A computational notebook on an antibody Fv against MoaD

The target is the molybdopterin synthase subunit MoaD from Bacteria, a small protein that works in molybdenum cofactor synthesis. The site poses a mixed chemical problem. Basic side chains and an acidic one lie close to greasy patches and polar groups, so a binder must pair charges, cover nonpolar surface and satisfy polar groups all at once. Everything here is computed: the structures and the verdicts on binding both come from a model, and nothing was measured.

Target sequence: MTAMVHIHLVHRQHTDGNKTVEVNGDTVGRALADLIRQYPAMEKELFDKKGGLHGHIEIYLNAESAFPGELEKPVAPGDDIQIITFLAGG

Starting design, heavy and light chains: VH: EVQLQQSGAELVKPGASVKLSCKASGYSLNDSFIYWVKQRPGQGPEWIGEIGYNKVIAKFNEKFKSKATLTVDKSSSTAYIQLSSLTSEDSAVYYCSSFWWDTETNEAINYWGQGTTLTVSS VL: DVVMTQTPKFLLVSAGDRVTITCKASQSVFNDVAWYQQKPGQSPKLLIYYASIRYTGVPDRFTGSGYGTDFTFTISAVQAEDLAVYFCQQDAQNPVTFGGGTKLEIK

Predicted structure:
Amino acid sequence: MTAMVHIHLVHRQHTDGNKTVEVNGDTVGRALADLIRQYPAMEKELFDKKGGLHGHIEIYLNAESAFPGELEKPVAPGDDIQIITFLAGG
Amino acid sequence: EVQLQQSGAELVKPGASVKLSCKASGYSLNDSFIYWVKQRPGQGPEWIGEIGYNKVIAKFNEKFKSKATLTVDKSSSTAYIQLSSLTSEDSAVYYCSSFWWDTETNEAINYWGQGTTLTVSS
Amino acid sequence: DVVMTQTPKFLLVSAGDRVTITCKASQSVFNDVAWYQQKPGQSPKLLIYYASIRYTGVPDRFTGSGYGTDFTFTISAVQAEDLAVYFCQQDAQNPVTFGGGTKLEIK
Repeated sequence: MTAMVHIHLVHRQHTDGNKTVEVNGDTVGRALADLIRQYPAMEKELFDKKGGLHGHIEIYLNAESAFPGELEKPVAPGDDIQIITFLAGG
Repeated sequence: EVQLQQSGAELVKPGASVKLSCKASGYSLNDSFIYWVKQRPGQGPEWIGEIGYNKVIAKFNEKFKSKATLTVDKSSSTAYIQLSSLTSEDSAVYYCSSFWWDTETNEAINYWGQGTTLTVSS
Repeated sequence: DVVMTQTPKFLLVSAGDRVTITCKASQSVFNDVAWYQQKPGQSPKLLIYYASIRYTGVPDRFTGSGYGTDFTFTISAVQAEDLAVYFCQQDAQNPVTFGGGTKLEIK
């Protein structure tokens, strides 16, 4: 069963312009791994060299923040995952 | 200086086709998308579609799918929109726009062309 | 298609006034909302993206807020140079859709 990852504008150049991507995975971490399997360039966008989410990446699961412990949060079929990039304001 | 330079105004007859251009200068479009927007006087813009510059993949508003064809010429850094079977409903200003994330500056980058006025008149 | 219902359609204000413009989306667009300014005879210029982030070079009197379906754009103290039409735009799903616009005039 699949979940949907919503791709914000800042990352869409890495997903061929697709605004949503269907993913498999029963946790946020596994869902994001499936996203990266489909679009490898997303790995450096989401994860630092140590394998942790970049500090400027926020994950929302069904419109609620997944912080803290984002990657372990359970994902059910039909769930929505939104990747939001925190941007330093100018 | 970065610019999106669009082709000049067009006056055409109903039933004809027209091809409008949008040339980028001053930066590389390799990872960006060119968006096309129709705007009639006193109305909000309508998104026609977009085309990826590096991976030439077009996506369309269904409303415009049979009306518009989007292409790119990488060697000249130019995107094109061709509008077919023109009617007075197609009279509008047409804009191209580019919107992408610059990882070096950590900023969103947005450019708009100056617009091309298309007049379809009997 | 996501409908962006923008209000008001027209504002006539004095310099220094606070201006508030709203957009309501027909379904959730998360924070994938932008606000544009279009001065007479010019192409649109991006002011706000991600619902609340000012584009580079945009003065801090322009602010945006919202998540989901209800979005607000504010000019804290209008200046004469702010005479323009303002549009919201959702980019959460295709087709990209815009609000109908708000024409701002300064008396």

Numbering runs sequentially along each chain, so it won't match standard antibody schemes. On the target, R12 and K19 carry positive charge, D16 and D80 negative charge, and L9, V10 and L87 offer nonpolar surface. H6, H8, Q13, N18 and Q82 supply polar groups. "The parent" is the best design so far, at first the starting design.

1. The first design carried three mutations: heavy K59→N in CDR-H2, light Y49→M in the framework and light Y50→L in CDR-L2. In the parent, heavy K59 hydrogen-bonded to the backbone of target D16 and packed against N18. Light Y49 lay on L87, while light Y50 hydrogen-bonded to H8 and covered H8, V10 and L87. With the three introduced, the predicted affinity of the binder for the target held steady, and the parent stayed. Heavy N59 only grazed G17, light M49 had no lasting contact, and light L50 touched H8 and V10 lightly. A hydrogen bond from light Y67 to Q82 also went. The contacts don't explain why so much loss cost so little.

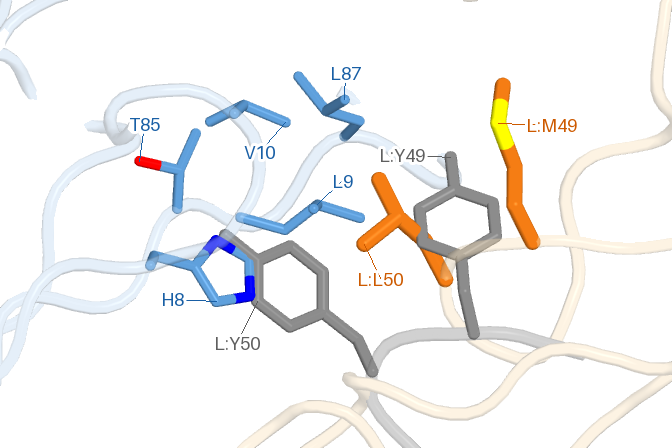
Close-up of light Y50→L and Y49→M, with the old side chains in gray, the new ones in orange and target residues H8, L9, V10, T85 and L87 in blue. Dashes in these pictures mark polar contacts in a single prediction; the discussion ignores those that don't recur across predictions.

2. Next came heavy F99→Y and W101→L, both in CDR-H3, with light Y50→T. Heavy F99 packed on target L9, heavy W101 covered V10 and L87, and light Y50 made the H8, V10 and L87 contacts described above. The triple mutant vs. the parent: predicted equivalent, so the parent stayed. Heavy Y99 still packed on L9, heavy L101 kept V10 but lost L87, and light T50 kept its hydrogen bond and packing at H8. Tyrosine is still aromatic, which may be why the L9 contact survived.

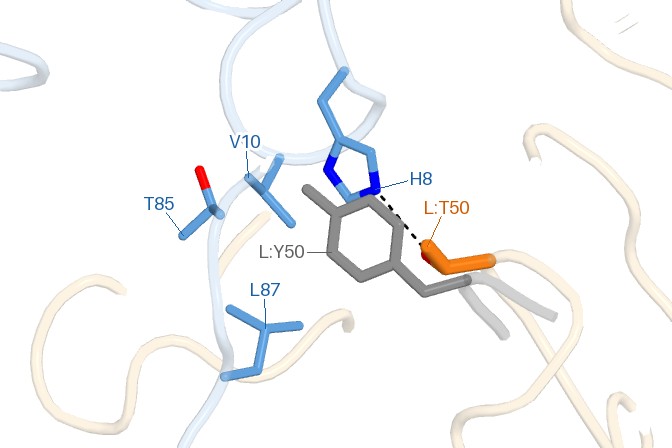
Close-up of light Y50→T beside target residues H8, V10, T85 and L87.

3. Looked at heavy E50→K in CDR-H2, light F30→L in CDR-L1 and light Y50→S today. Heavy E50 had only brushed target G17, light F30 packed on H6 and Q82, and light Y50 covered H8, V10 and L87. Predicted call: strongly reduces binding. The parent stayed. The model gave no trustworthy placement for the new side chains, so no new contacts can be read. Two aromatics had become smaller side chains and one charge had been reversed. Lost packing probably contributed, but the three effects can't be separated.

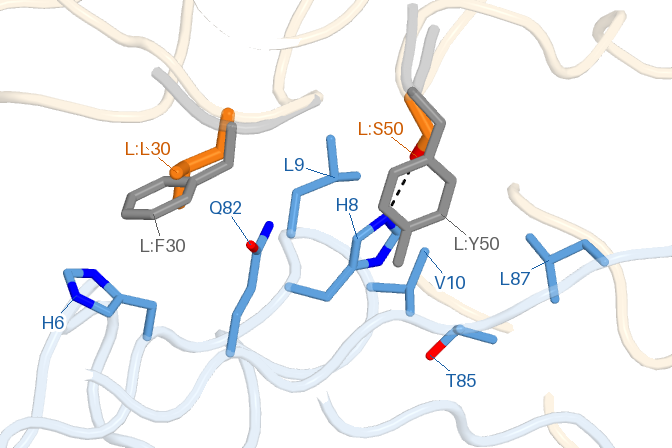
Close-up of light Y50→S and F30→L, with target residues H6, H8, L9, V10, Q82, T85 and L87.

4. This design held one mutation, light Y50→T, at the tyrosine that bonded to target H8 and packed on H8, V10 and L87. The sequence containing it was predicted to bind the target with unchanged tightness, and the parent was kept. Light T50 still packed on H8, but the hydrogen bond and the reach to V10 and L87 were gone. The tyrosine's extra contacts therefore seem to have counted for little in the prediction.

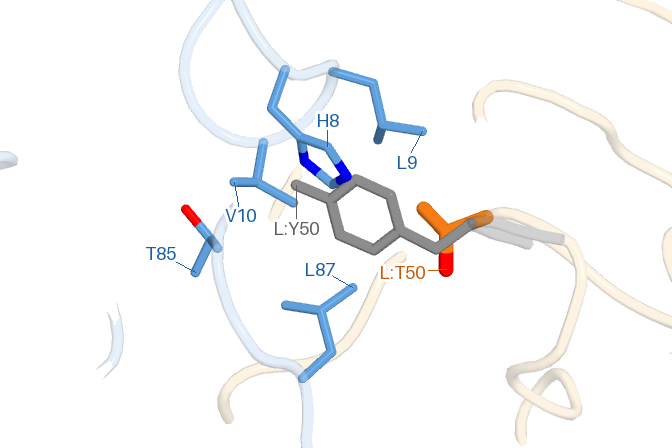
Close-up of light Y50→T on its own, with target residues H8, L9, V10, T85 and L87.

5. Light Q93→E, in CDR-L3, placed an acid where a neutral glutamine had grazed target K19. Binding of the binder after this mutation was predicted to be on par with that of the parent, which stayed in place. Light E93 also did no more than graze K19. Opposite charges attract, but no salt bridge formed in the model, which may be why the added charge brought no gain.

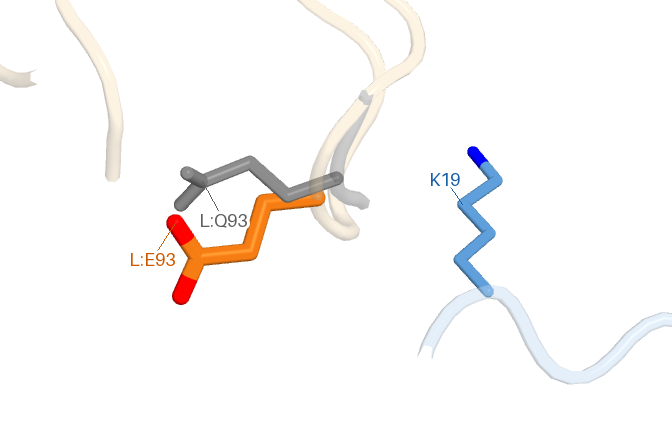
Close-up of light Q93→E beside target residue K19.

6. Consider light N94→W, also in CDR-L3. The asparagine hydrogen-bonded to target K19 and packed against it. Relative to the parent, the predicted affinity of this binder for the target was lowered, and the parent stayed. The tryptophan had no reliable modelled position. This was a single mutation, so the loss belongs to it. A likely reason is that a bulky, mostly nonpolar ring poorly replaced a small polar partner for a charged lysine.

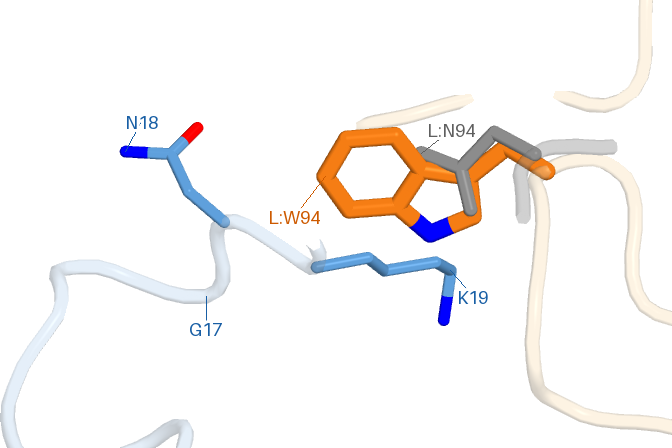
Close-up of light N94→W, with target residues G17, N18 and K19.

7. Three mutations came together: heavy F99→Q, light Y50→L and light D91→W in CDR-L3. Heavy F99 packed on target L9, and light Y50 covered H8, V10 and L87. Light D91 formed salt bridges with R12 and K19, and its backbone hydrogen-bonded to R12. With these introduced, the predicted affinity of the binder for the target fell sharply, and the parent stayed. None of the new side chains was placed with confidence. Tryptophan has no negative charge to offer R12 and K19, a probable part of the loss, though the share of each mutation is unknown.

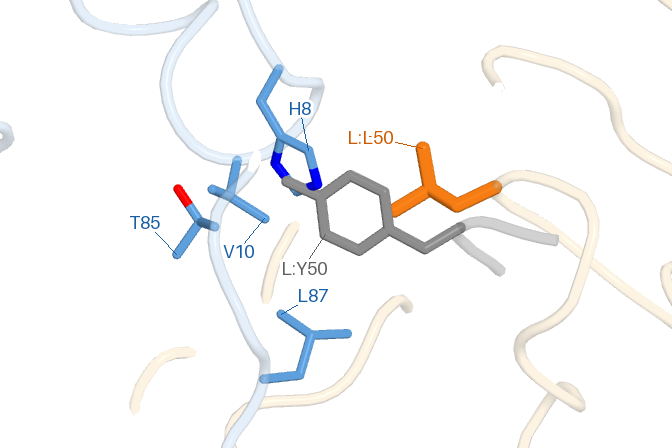
Close-up of light Y50→L, with target residues H8, V10, T85 and L87.

8. Heavy G52→L changed a CDR-H2 glycine that had no lasting contact with the target. Heavy G52→L vs. the parent: predicted stronger. This design became the new parent, so heavy L52 was carried forward. The leucine packed on target D16, and heavy K59 now hydrogen-bonded to N18 instead of the D16 backbone, while heavy F33 lost its packing on D16. The gain probably came from a side chain filling space that glycine had left empty.

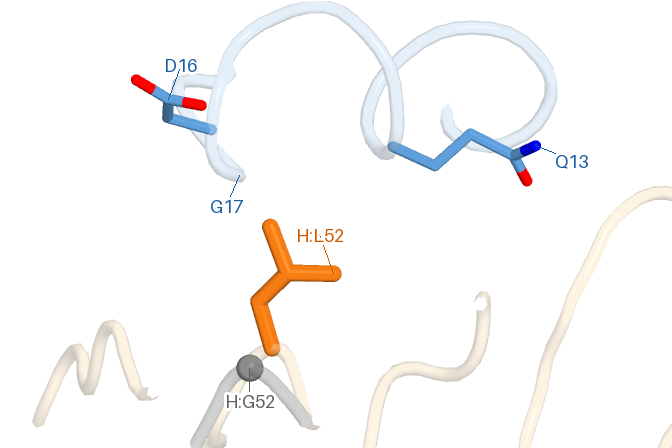
Close-up of heavy G52→L, with target residues Q13, D16 and G17.

9. Looked at light I53→F in CDR-L2 today. The isoleucine packed on target L87. Predicted call: does nothing to binding. The parent, with heavy L52, stayed. Light F53 covered L87 and also G90, and light Y50 gained a hydrogen bond to the backbone of T85. One nonpolar side chain had replaced another, which may be why little changed, although the added contacts brought no predicted benefit.

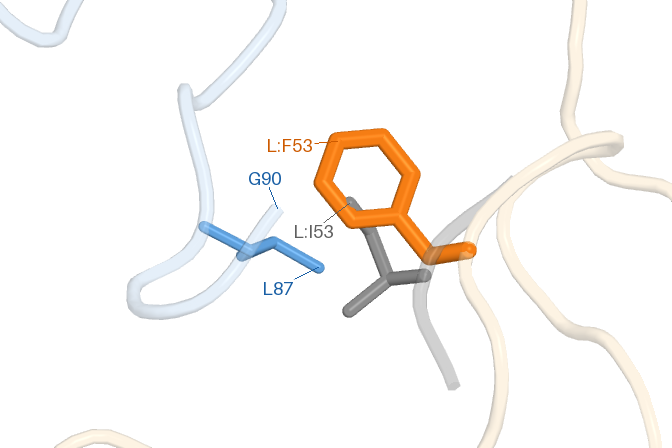
Close-up of light I53→F, with target residues L87 and G90.

10. This design combined heavy L52→K, light F30→Y and light Q93→S. Heavy L52 packed on target D16, light F30 packed on H6 and Q82, and light Q93 skimmed K19. The sequence containing all three was predicted to bind the target more loosely, so the parent stayed. Heavy K52 packed on Q13 and D16, light Y30 kept H6 and Q82 while adding packing and a hydrogen bond at D80, and light S93 still skimmed K19. The contacts look no poorer than before, so they don't explain the loss.

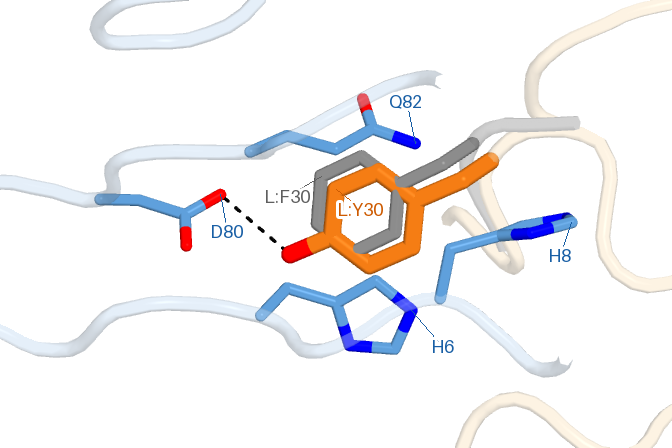
Close-up of light F30→Y, with target residues H6, H8, D80 and Q82.

11. Heavy K59→H was tested alone. In the parent this lysine packed on target G17 and N18 and hydrogen-bonded to N18. Binding of the binder after this mutation was predicted to be on par with that of the parent, which was kept. Heavy H59 packed only on G17, while light Y50 picked up a hydrogen bond to the T85 backbone. The N18 contacts appear dispensable in the prediction.

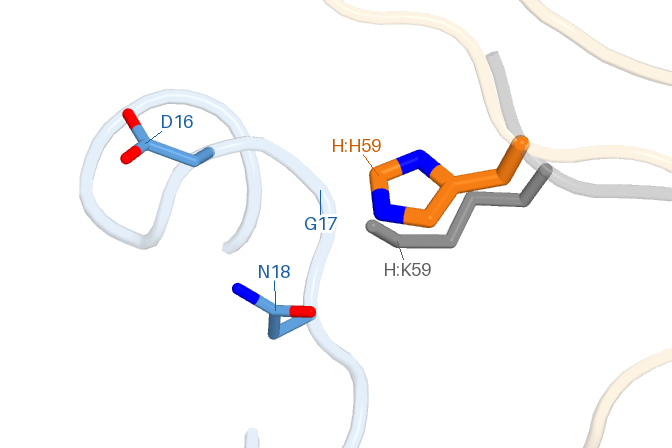
Close-up of heavy K59→H, with target residues D16, G17 and N18.

12. Consider light N31→Y in CDR-L1, where the asparagine hydrogen-bonded to target Q82. Relative to the parent, the predicted affinity of this binder for the target was neither raised nor lowered, and the parent stayed. Light Y31 gave up that bond and packed on I84. The new nonpolar contact may have made up for the lost polar one.

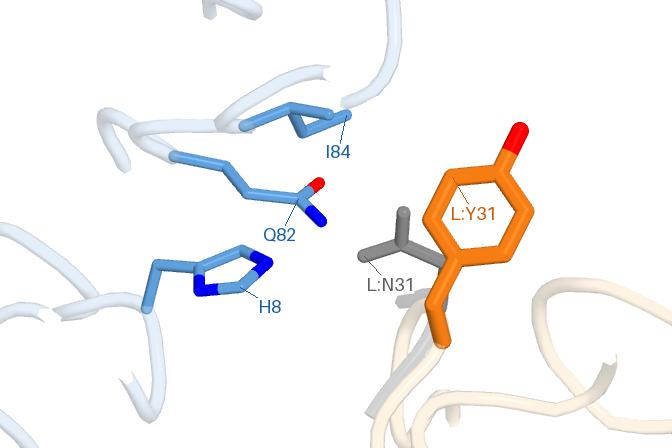
Close-up of light N31→Y, with target residues H8, Q82 and I84.

13. Heavy F33→L in CDR-H1 came with light N31→S and light D91→T. Heavy F33 packed on target R12, Q13 and G17, light N31 bonded to Q82, and light D91 held R12 and K19 by salt bridges, with a backbone hydrogen bond to R12. With these introduced, the predicted affinity of the binder for the target dropped steeply, and the parent stayed. No new side chain had a dependable position. Threonine is uncharged and can't form those salt bridges, which probably hurt, but the mutations weren't tested separately.

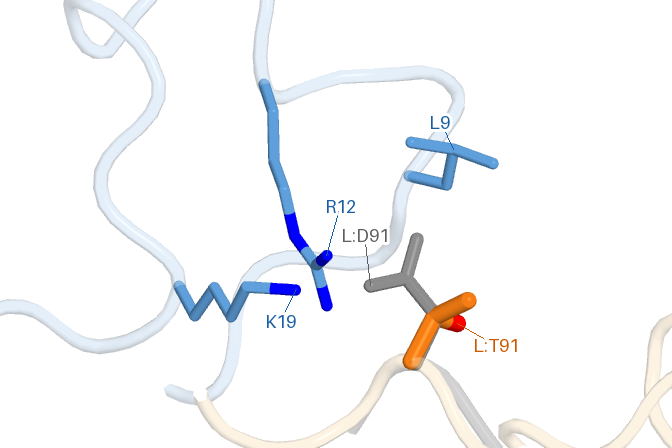
Close-up of light D91→T, with target residues L9, R12 and K19.

14. Heavy F99→K and A108→M, both in CDR-H3, were joined by light A92→S in CDR-L3. Heavy F99 packed on target L9, heavy A108 had no lasting contact, and light A92 brushed R12 and K19. This design vs. the parent: predicted far stronger. It became the new parent, carrying all three mutations along with heavy L52. The whole pose shifted. Heavy K99 and M108 both packed on L9, though K99 sat near the like charge of R12, and light S92 brushed H6, K19 and T20. Heavy F33 now reached L9, heavy E50 formed a salt bridge with K19, and heavy K55 hydrogen-bonded to the Q13 backbone. Contacts with L87 from heavy W101 and light I53 were lost, as was heavy F33's packing on Q13. Fuller nonpolar cover of L9 and the new charge pair likely helped, but no single mutation can take the credit.

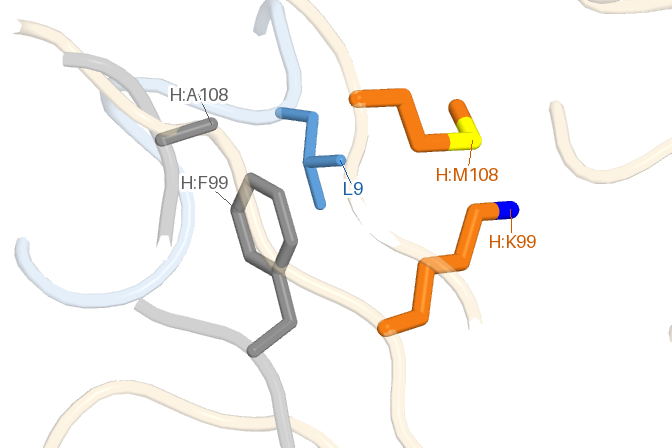
Close-up of heavy F99→K and A108→M beside target residue L9.

15. Looked at heavy F33→I, light F30→Q and light Y50→S today. Heavy F33 packed on target L9, R12 and G17, and light F30 on H6 and D80. Light Y50 packed on H8 and bonded to the L9 backbone. Predicted call: strongly reduces binding. The parent stayed. Heavy I33 merely brushed R12, light Q30 bonded to H6 and packed on H6 and Q82, and light S50 bonded to H8. Heavy W101 regained L87 but lost H8, and both the heavy E50 salt bridge to K19 and the heavy K55 bond to the Q13 backbone disappeared. Losing three aromatics at once probably stripped away packing, with the shares unresolved.

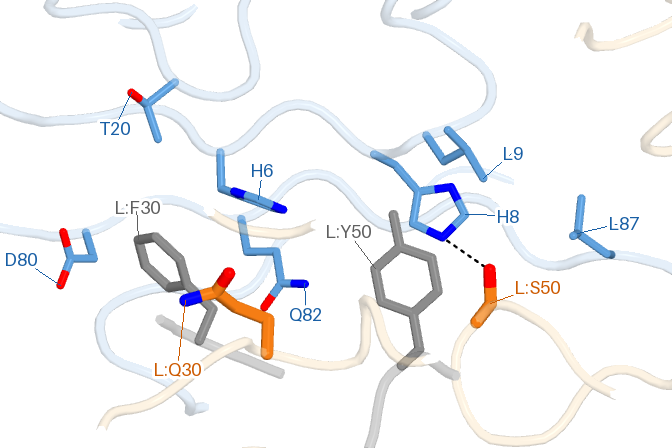
Close-up of light F30→Q and Y50→S, with target residues H6, H8, L9, T20, D80, Q82 and L87.

The overall best was the design from entry 14, with heavy G52→L, F99→K and A108→M and light A92→S. It was predicted to bind far more strongly than the starting design, with a confidently modelled interface.

Final design, heavy and light chains: VH: EVQLQQSGAELVKPGASVKLSCKASGYSLNDSFIYWVKQRPGQGPEWIGEILYNKVIAKFNEKFKSKATLTVDKSSSTAYIQLSSLTSEDSAVYYCSSKWWDTETNEMINYWGQGTTLTVSS VL: DVVMTQTPKFLLVSAGDRVTITCKASQSVFNDVAWYQQKPGQSPKLLIYYASIRYTGVPDRFTGSGYGTDFTFTISAVQAEDLAVYFCQQDSQNPVTFGGGTKLEIK

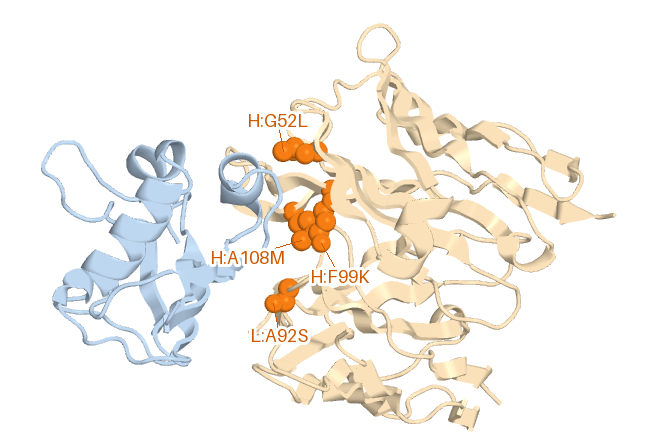
The whole final complex, with the target in pale blue, the binder in pale orange and the side chains that differ from the start as orange spheres.

What this target wants from a binder, as far as the predictions go, is acid facing its basic residues. Light D91 pairs with R12 and K19, light D32 with R12, and heavy E50 with K19. Both designs that replaced light D91 with an uncharged residue fell badly, though always alongside other mutations. On the opposite side, heavy K55 answers the charge of D16.

The predictions also favor nonpolar cover. Heavy position 52 favors leucine over glycine, the clearest single gain; lysine there appeared only in a weaker combination. Around L9, heavy M108 and K99 belonged to the strongest design, but their separate worth is unknown. Heavy F33 is best left aromatic, since leucine and isoleucine both appeared in much weaker combinations.

Light position 94 favors a small polar residue beside K19, and tryptophan should be avoided. Light Y50 tolerated threonine alone, and heavy K59 tolerated histidine. Light N31 accepted tyrosine, light I53 accepted phenylalanine and light Q93 accepted glutamate, so these positions offer room for change but no predicted gain so far. The predictions advise against stripping several aromatics together or removing the acids that face R12 and K19.